# Fitting a helical minibinder to DNA polymerase III subunit chi

An exposed site that mixes aromatic rings with acidic side chains poses a chemical problem: a binder must cover the nonpolar surface without stranding charges away from water. The site considered here, on the chi subunit of DNA polymerase III from Cellvibrionaceae, is of this kind, and much of it lies in loops.

Target sequence: MTRIDFYILPDSAVEQRLTFACRLAQKALQAGSNTYIAVNSAGEAAALDKRLWEFRPESFLPHDCEGEPALQSPIAIGFGDDCGDHHDLLINLKATIPEYFSRFERLAEVVCQDEGVLTQTREHYGFYRHRGYPIKSHDLRKT

Starting binder, 91 residues: SIYDVLDEALSGEEFVRLSEEAFRELDRILDAGPLSLAQILALFEFIGAFIIAARGKDISPETREELERDAMRFKGRLRDARKAFKRALRQ

Folding the sequences together gives this model.
């Protein structure tokens, strides 16, 4: 059964939410896990792609974006209905829960203090809880 | 070789001079034609090591920032080379 982690950030800035997603992907890469990052649109995919290349200048985080020829990279970004062969970590940045979410061992929801994100992720929390998925919350507001 | 710049014993002044030489060589390598995937990956690792080395050298913050900007330009060129490699596989 997919294990759900909620990361609750202190900042309202959506840009910090993207940076945190990059940090999660880096941690997963270092642990040998493949990662799929689900986003709402091609525009969001482009923004995340740029951030993965730039958020840590010294780091190389090999990834593939939906719509490109794939190199079978350990990280993939997409906005459609197909997560391919990635089954270890799903980072959900979508307004909805991807239909393929239960194929993953772990799912991360990243919450910032933006009203839209808060509303969407509260709905996701209710869904996971109602279906009996194990949920762990990482409250980063008090550190 | 470009790796000479990674010598931990270099002074800040020597590091800056060798950095300029390394960047010229990187431009030459990238201009010369299509890179293999292995070459692209090795050069990404070099850029990371270079940035870490620059942070440890006795150089001004302004010089360090300039060198890191140059390294990020080359990282951008490597990103483009990787994209070109992907397109070639499609053919």
């Amino acid at each position: 059964m997919t294990r759900i982690d909620f990361y609750i950030l202190p900042d309202s800035a959506v840009e910090q939410r993207l940076t945190f997603a990059c940090r999660l992907a880096q941690k997963a890469l270092q642990a040998g896990s493949n990662t799929y990052i689900a986003v709402n649109s091609a525009g969001e995919a482009a923004a995340l792609d740029k951030r993965l290349w730039e958020f840590r200048p010294e780091s190389f985080l090999p990834h593939d974006c939906e719509g490109e020829p794939a190199l079978q990279s350990p990280i993939a970004i997409g906005f459609g209905d197909d997560c391919g062969d990635h089954h270890d970590l799903l980072i959900n940045l979508k307004a909805t829960i991807p239909e393929y979410f239960s194929r993953f061992e772990r799912l991360a929801e990243v919450v910032c203090q933006d009203e839209g994100v808060l509303t969407q992720t509260r709905e996701h929390y209710g869904f996971y809880r109602h279906r009996g998925y194990p949920i762990k919350s990482h409250d980063l507001r008090k550190t | 070789s470009i790796y000479d710049v990674l010598d931990e014993a270099l002074s800040g002044e020597e590091f800056v001079r060798l950095s300029e030489e390394a960047f010229r060589e990187l431009d030459r390598i990238l201009d010369a034609g299509p890179l293999s995937l292995a070459q692209i990956l090795a050069l990404f690792e070099f850029i990371g090591a270079f940035i870490i080395a620059a942070r440890g050298k006795d150089i001004s913050p302004e010089t360090r920032e300039e060198l890191e900007r140059d390294a990020m330009r080359f990282k951008g060129r490597l990103r483009d080379a990787r994209k070109a490699f992907k397109r070639a596989l499609r053919q």

All structures and binding outcomes described here are computational predictions, not measurements. Each design is made from the best design so far and compared with it, and all substitutions are in the binder.

## Design 1: Arg55Phe

With Arg55Phe in helix 3, the binder is predicted to bind worse. Arg55 forms a salt bridge with Glu58 in a target loop, whereas phenylalanine finds no lasting partner. Although some contacts shift elsewhere, the lost charge pair is the likely cause. The starting design is kept.

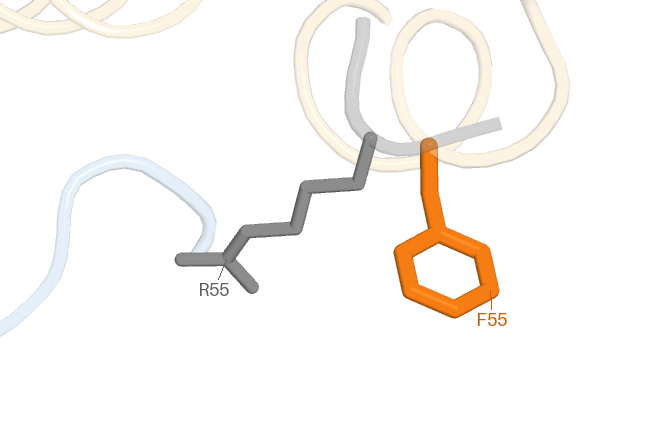
Arg55Phe, with the old binder laid onto the new pose and no target residue near enough to draw; close-ups show old side chains in gray, new ones in orange and target residues in blue. These views use one predicted model apiece and draw its polar contacts as dashes; some don't hold up in repeat predictions, and the text doesn't count them.

## Design 2: Phe44Gln, Gly48Asn and Arg82Met

Combining Phe44Gln and Gly48Asn in helix 3 with Arg82Met in helix 4 gives a poorer predicted binder. Gln44 still meets target Trp53 and Phe60, but offers these rings a polar amide. Asn48 reaches target Glu58 and Ser59, where glycine only grazes Glu58. Met82 rests against target Trp53, giving up arginine's contacts with target His63, Asp64, Leu71 and Ser73. Any of these changes could be responsible, and none is retained.

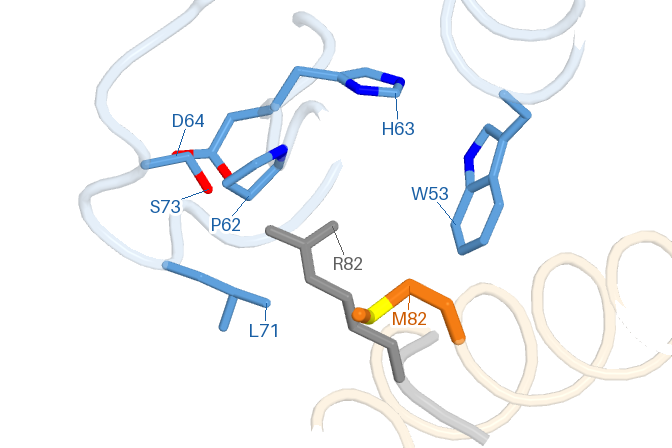
Arg82Met, with target Trp53, Pro62, His63, Asp64, Leu71 and Ser73.

## Design 3: Glu21Arg, Ala32Gly and Arg82Trp

Glu21Arg and Ala32Gly in helix 2, together with Arg82Trp, are expected to enhance affinity. Trp82 exchanges arginine's polar bonds for contact with a nonpolar patch formed by target Trp53, Phe60, Pro62 and Leu71. Meanwhile, binder Lys83 replaces Arg79 as the partner of target Asp49, and binder Lys86 loses its bridge to target Glu68.

The broad indole ring plausibly explains the gain, since neither helix 2 position engages the target, but its effect is not isolated. All three substitutions are carried forward.

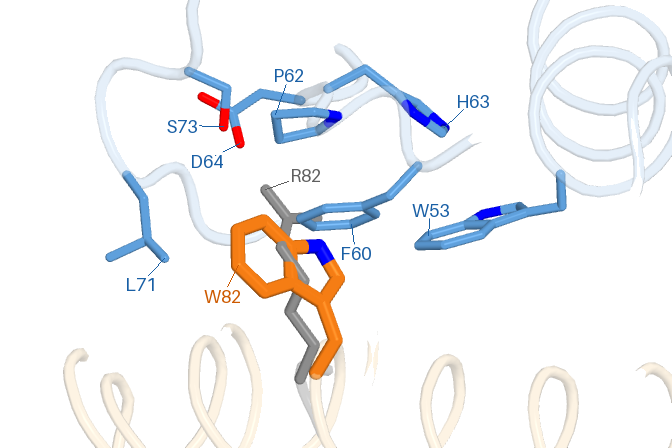
Arg82Trp, with target residues including Trp53, Phe60, Pro62 and Leu71.

## Design 4: Trp82Tyr and Lys86Arg

The helix 4 pair Trp82Tyr and Lys86Arg ranks worse. Tyrosine keeps target Trp53 and Leu71 but no longer reaches Phe60 or Pro62. Arg86 preserves lysine's bonds to the target's His63 backbone and Asp64, and adds others to Glu68 and the Pro69 backbone. These extra polar bonds may not repay the reduced nonpolar coverage. Design 3 remains the best design so far.

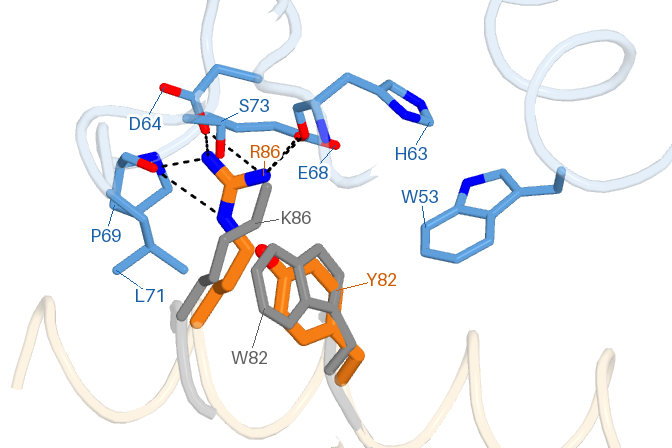
Trp82Tyr and Lys86Arg, with target residues including Trp53, Asp64, Glu68 and Leu71.

## Design 5: Arg55Leu and Arg79Gln

Arg55Leu in helix 3 and Arg79Gln in helix 4 yield a far poorer predicted binder. The variant cannot be placed reliably on the target, so its contacts are unknown. In Design 3, Arg55 pairs with target Glu58 and Arg79 lies against target Trp53. Removing these positive charges probably suits the acidic site badly, and the pair is discarded.

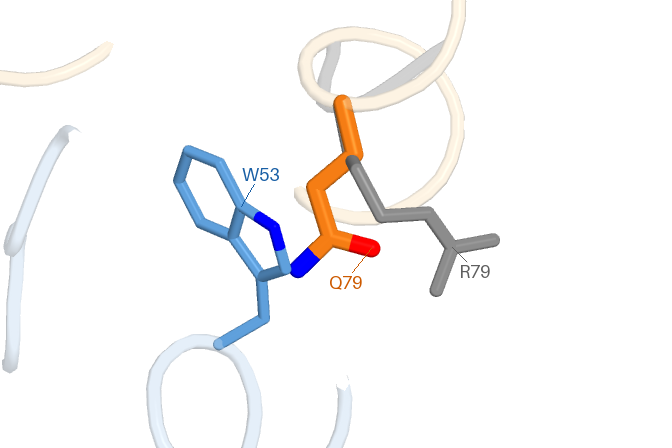
Arg79Gln, with target Trp53.

## Design 6: Gly48Leu and Arg55Met

Gly48Leu and Arg55Met, both in helix 3, are expected to reduce affinity sharply. Again, no trustworthy bound arrangement emerges. Methionine is long and flexible like arginine but cannot form the salt bridge with target Glu58, and leucine may crowd the place where Gly48 skims that same residue. Neither substitution is kept.

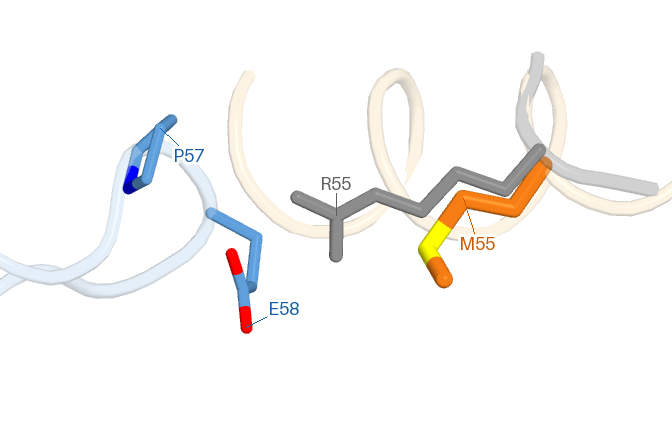
Arg55Met, with the variant laid onto the earlier design's pose beside target Pro57 and Glu58.

## Design 7: Leu41Met and Lys86Tyr

A design carrying Leu41Met in helix 3 and Lys86Tyr in helix 4 ranks far worse. Met41 touches target Phe60 just as leucine does. Tyr86 retains only target Leu71, losing the hydrogen bond to the His63 backbone, the salt bridge with Asp64 and the contact with Pro69. This suggests that position 86 is the larger problem, as a phenol cannot replace lysine's charged tip. Design 3 stands.

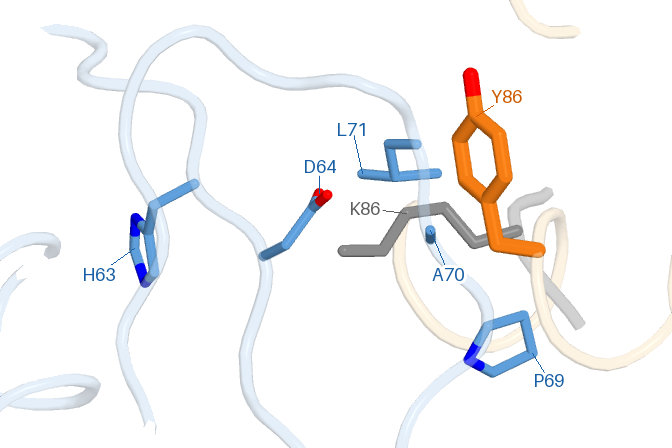
Lys86Tyr, with target His63, Asp64, Pro69, Ala70 and Leu71.

## Design 8: Ile2Met and Arg90Ala

With Ile2Met in helix 1 and Arg90Ala at the end of helix 4, the binder is predicted to bind better. Position 2 has no persistent target contact in either form, and Ala90 touches target Pro69 as arginine does. Binder Glu68 regains a contact with target Pro57, but the contacts offer no clear explanation for the gain. Both substitutions enter the best design so far.

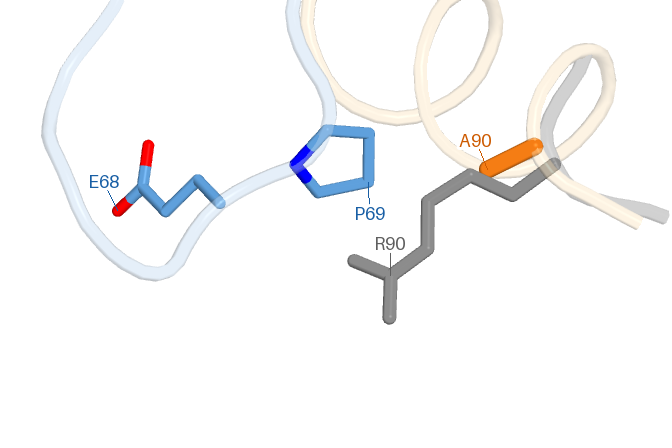
Arg90Ala, with target Glu68 and Pro69.

## Design 9: Phe44Leu

Phe44Leu alone, in helix 3, gives a better predicted binder. Leucine sits against target Trp53 and Phe60, as phenylalanine does. Elsewhere, binder Lys75 settles against target Trp53 and binder Lys83 pairs with target Glu68, while the binder's own Glu68 leaves target Pro57. The smaller aliphatic side chain may fit the rings more comfortably while remaining nonpolar. Leu44 is carried forward.

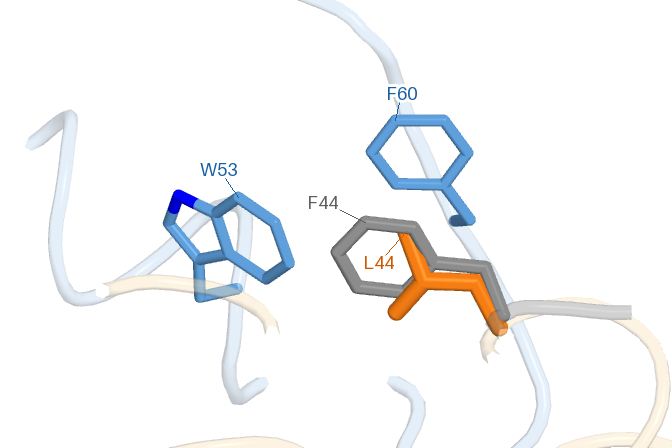
Phe44Leu, with target Trp53 and Phe60.

## Design 10: Trp82Gln and Lys86Val

Trp82Gln and Lys86Val in helix 4 are expected to reduce affinity. Of the patch that tryptophan covers, glutamine reaches only target Trp53. Val86 touches target Glu68, Pro69 and Leu71 but cannot reproduce lysine's bonds to His63 and Asp64. Both the nonpolar and the polar losses may contribute, and Design 9 remains the best design so far.

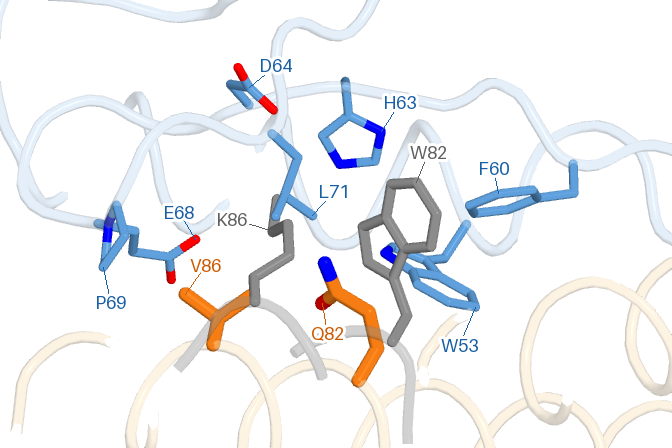
Trp82Gln and Lys86Val, with target residues including Trp53, Phe60, Asp64 and Leu71.

## Design 11: Ile51Met and Arg79Leu

Ile51Met in helix 3 with Arg79Leu in helix 4 ranks far worse. Met51 keeps isoleucine's contacts with target Pro57 and Glu58. In Design 9, Arg79 once more bridges to target Asp49 while lying against Trp53, and leucine preserves only the ring contact. Binder Leu41 and Trp82 also lose target Phe60, and binder Lys75 loses its bond to the backbone of target Arg56. The penalty may therefore reflect a wider shift as well as the missing charge. The pair is dropped.

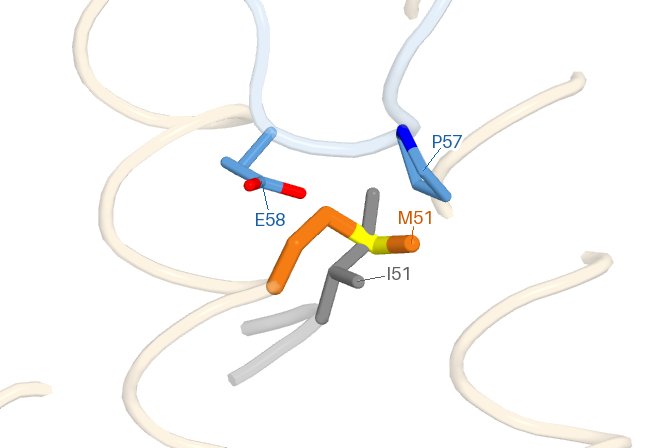
Ile51Met, with target Pro57 and Glu58.

## Design 12: Gly76Arg, Arg79Phe and Trp82Tyr

With Gly76Arg, Arg79Phe and Trp82Tyr along helix 4, the binder is predicted to bind far worse. Arg76 only brushes target Glu54, from a position that previously has no partner. Phe79 touches target Asp49 and Trp53 without a salt bridge, and Tyr82 again misses target Phe60 and Pro62. The added charge at the edge apparently cannot offset these losses, and Design 9 is kept.

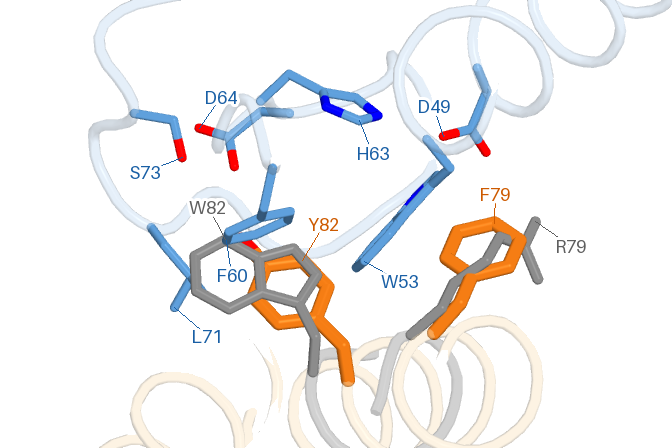
Arg79Phe and Trp82Tyr, with target residues including Asp49, Trp53, Phe60 and Leu71.

## Design 13: Arg79Gln

On its own, Arg79Gln makes a poorer predicted binder. Glutamine stays against target Trp53 but loses the salt bridge with Asp49. Binder Leu44 also parts from target Trp53, and binder Lys83 from target Glu68. Glutamine, leucine and phenylalanine can all reach the ring from position 79, so charge seems to be what distinguishes arginine. Arg79 stays.

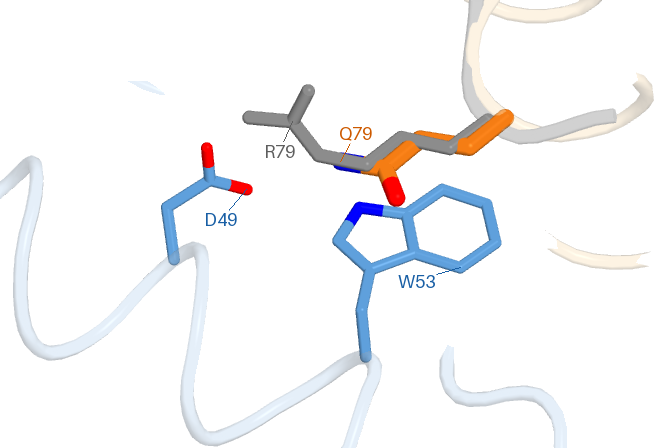
Arg79Gln, with target Asp49 and Trp53.

## Design 14: Gly32Ala, Arg73Tyr and Ala90Arg

Gly32Ala in helix 2, with Arg73Tyr and Ala90Arg in helix 4, leaves predicted binding about the same. Positions 32 and 73 do not engage the target, and either residue at 90 meets target Pro69. Two of these substitutions restore starting residues without evident cost, which cautions against crediting Gly32 or Ala90 for the earlier gains. Design 9 is retained.

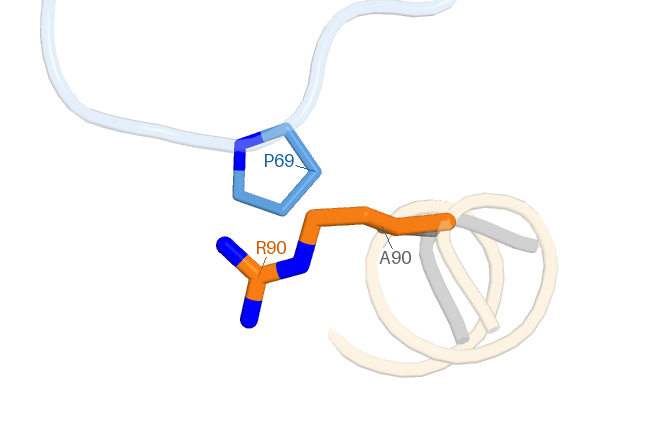
Ala90Arg, with target Pro69.

## Design 15: Arg87Lys

Arg87Lys in helix 4 ranks about level with the best design so far. Both side chains lean on target Pro69, and both provide a positive charge on a long aliphatic stem, so this contact appears not to need the guanidinium group. The substitution is not adopted.

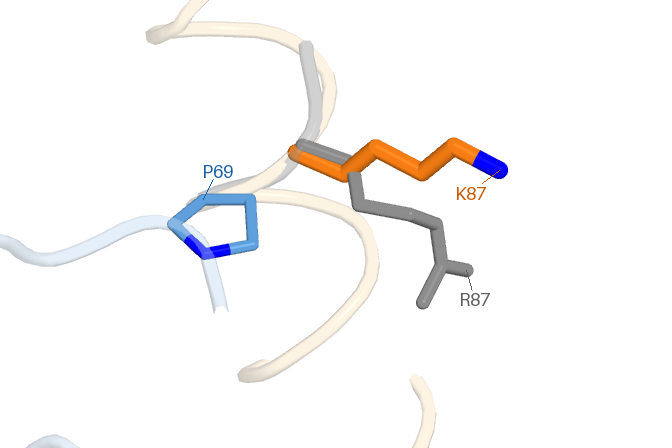
Arg87Lys, with target Pro69.

## Design 16: Leu44Ile and Arg55His

Leu44Ile and Arg55His in helix 3 are expected to reduce affinity greatly. Isoleucine, which branches nearer the backbone, keeps target Phe60 but loses Trp53. Histidine, shorter than arginine and mostly neutral, does not hold target Glu58. Binder Lys86 also trades its bond to target His63 for a bridge to target Glu68. Either substitution could contribute to the decline, and neither is kept.

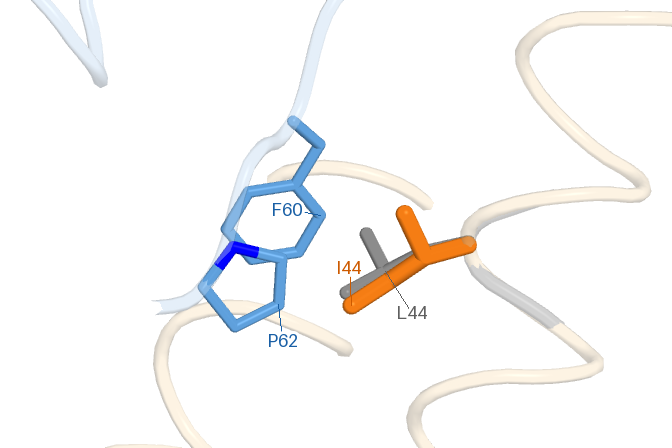
Leu44Ile, with the old binder laid onto the new pose beside target Phe60 and Pro62.

## Design 17: Ile52Tyr, Arg55Phe and Arg79Leu

Ile52Tyr and Arg55Phe in helix 3, plus Arg79Leu in helix 4, produce a far poorer predicted binder. Its position on the target is too uncertain to assign contacts. The substitutions enlarge a side chain that touches target Glu58 and remove the arginines paired with target Glu58 and Asp49. Lost charge pairing is a likely explanation, though the tyrosine's role is unknown. All three are rejected.

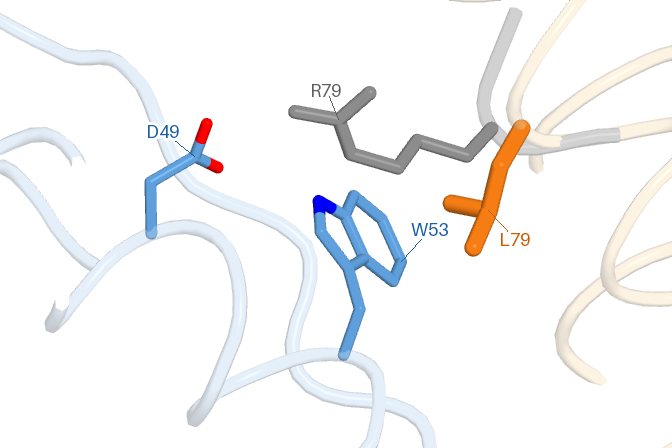
Arg79Leu, with target Asp49 and Trp53.

## The final design

Design 9 is the best overall, carrying Ile2Met, Glu21Arg, Ala32Gly, Phe44Leu, Arg82Trp and Arg90Ala. It is predicted to bind far better than the starting design, and its interface is modelled with confidence.

Final sequence: SMYDVLDEALSGEEFVRLSERAFRELDRILDGGPLSLAQILALLEFIGAFIIAARGKDISPETREELERDAMRFKGRLRDAWKAFKRALAQ

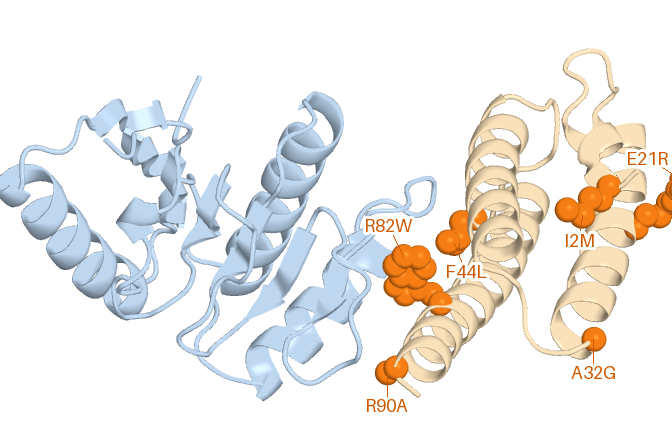
The final complex, with the target in pale blue, the binder in pale orange and side chains that differ from the start as orange spheres.

## What this target wants from a binder

The predictions favor a nonpolar center bordered by positive charges, presented by binder helices 3 and 4. Tryptophan at 82 spans target Trp53, Phe60, Pro62 and Leu71 more fully than any alternative tried. Leucine at 44 is preferred to phenylalanine against the target's rings, with binder Leu41 alongside.

Around this center, the favored side chains are long and basic: Arg55 for target Glu58, Arg79 for target Asp49, and Lys86 for target Asp64 and the His63 backbone. Single substitutions support the two arginines, whereas the case for Trp82 and Lys86 rests on combined changes. Binder Lys75 bonds to the target backbone around Pro57, and binder Lys83 pairs with target Asp49 and Glu68, although neither is tested by substitution.

The predictions argue against neutral residues at binder positions 55, 79 and 86 and, less directly, against a smaller side chain at 82 or a polar or β-branched one at 44. They favor covering the target's rings while leaving its acidic groups with charged partners.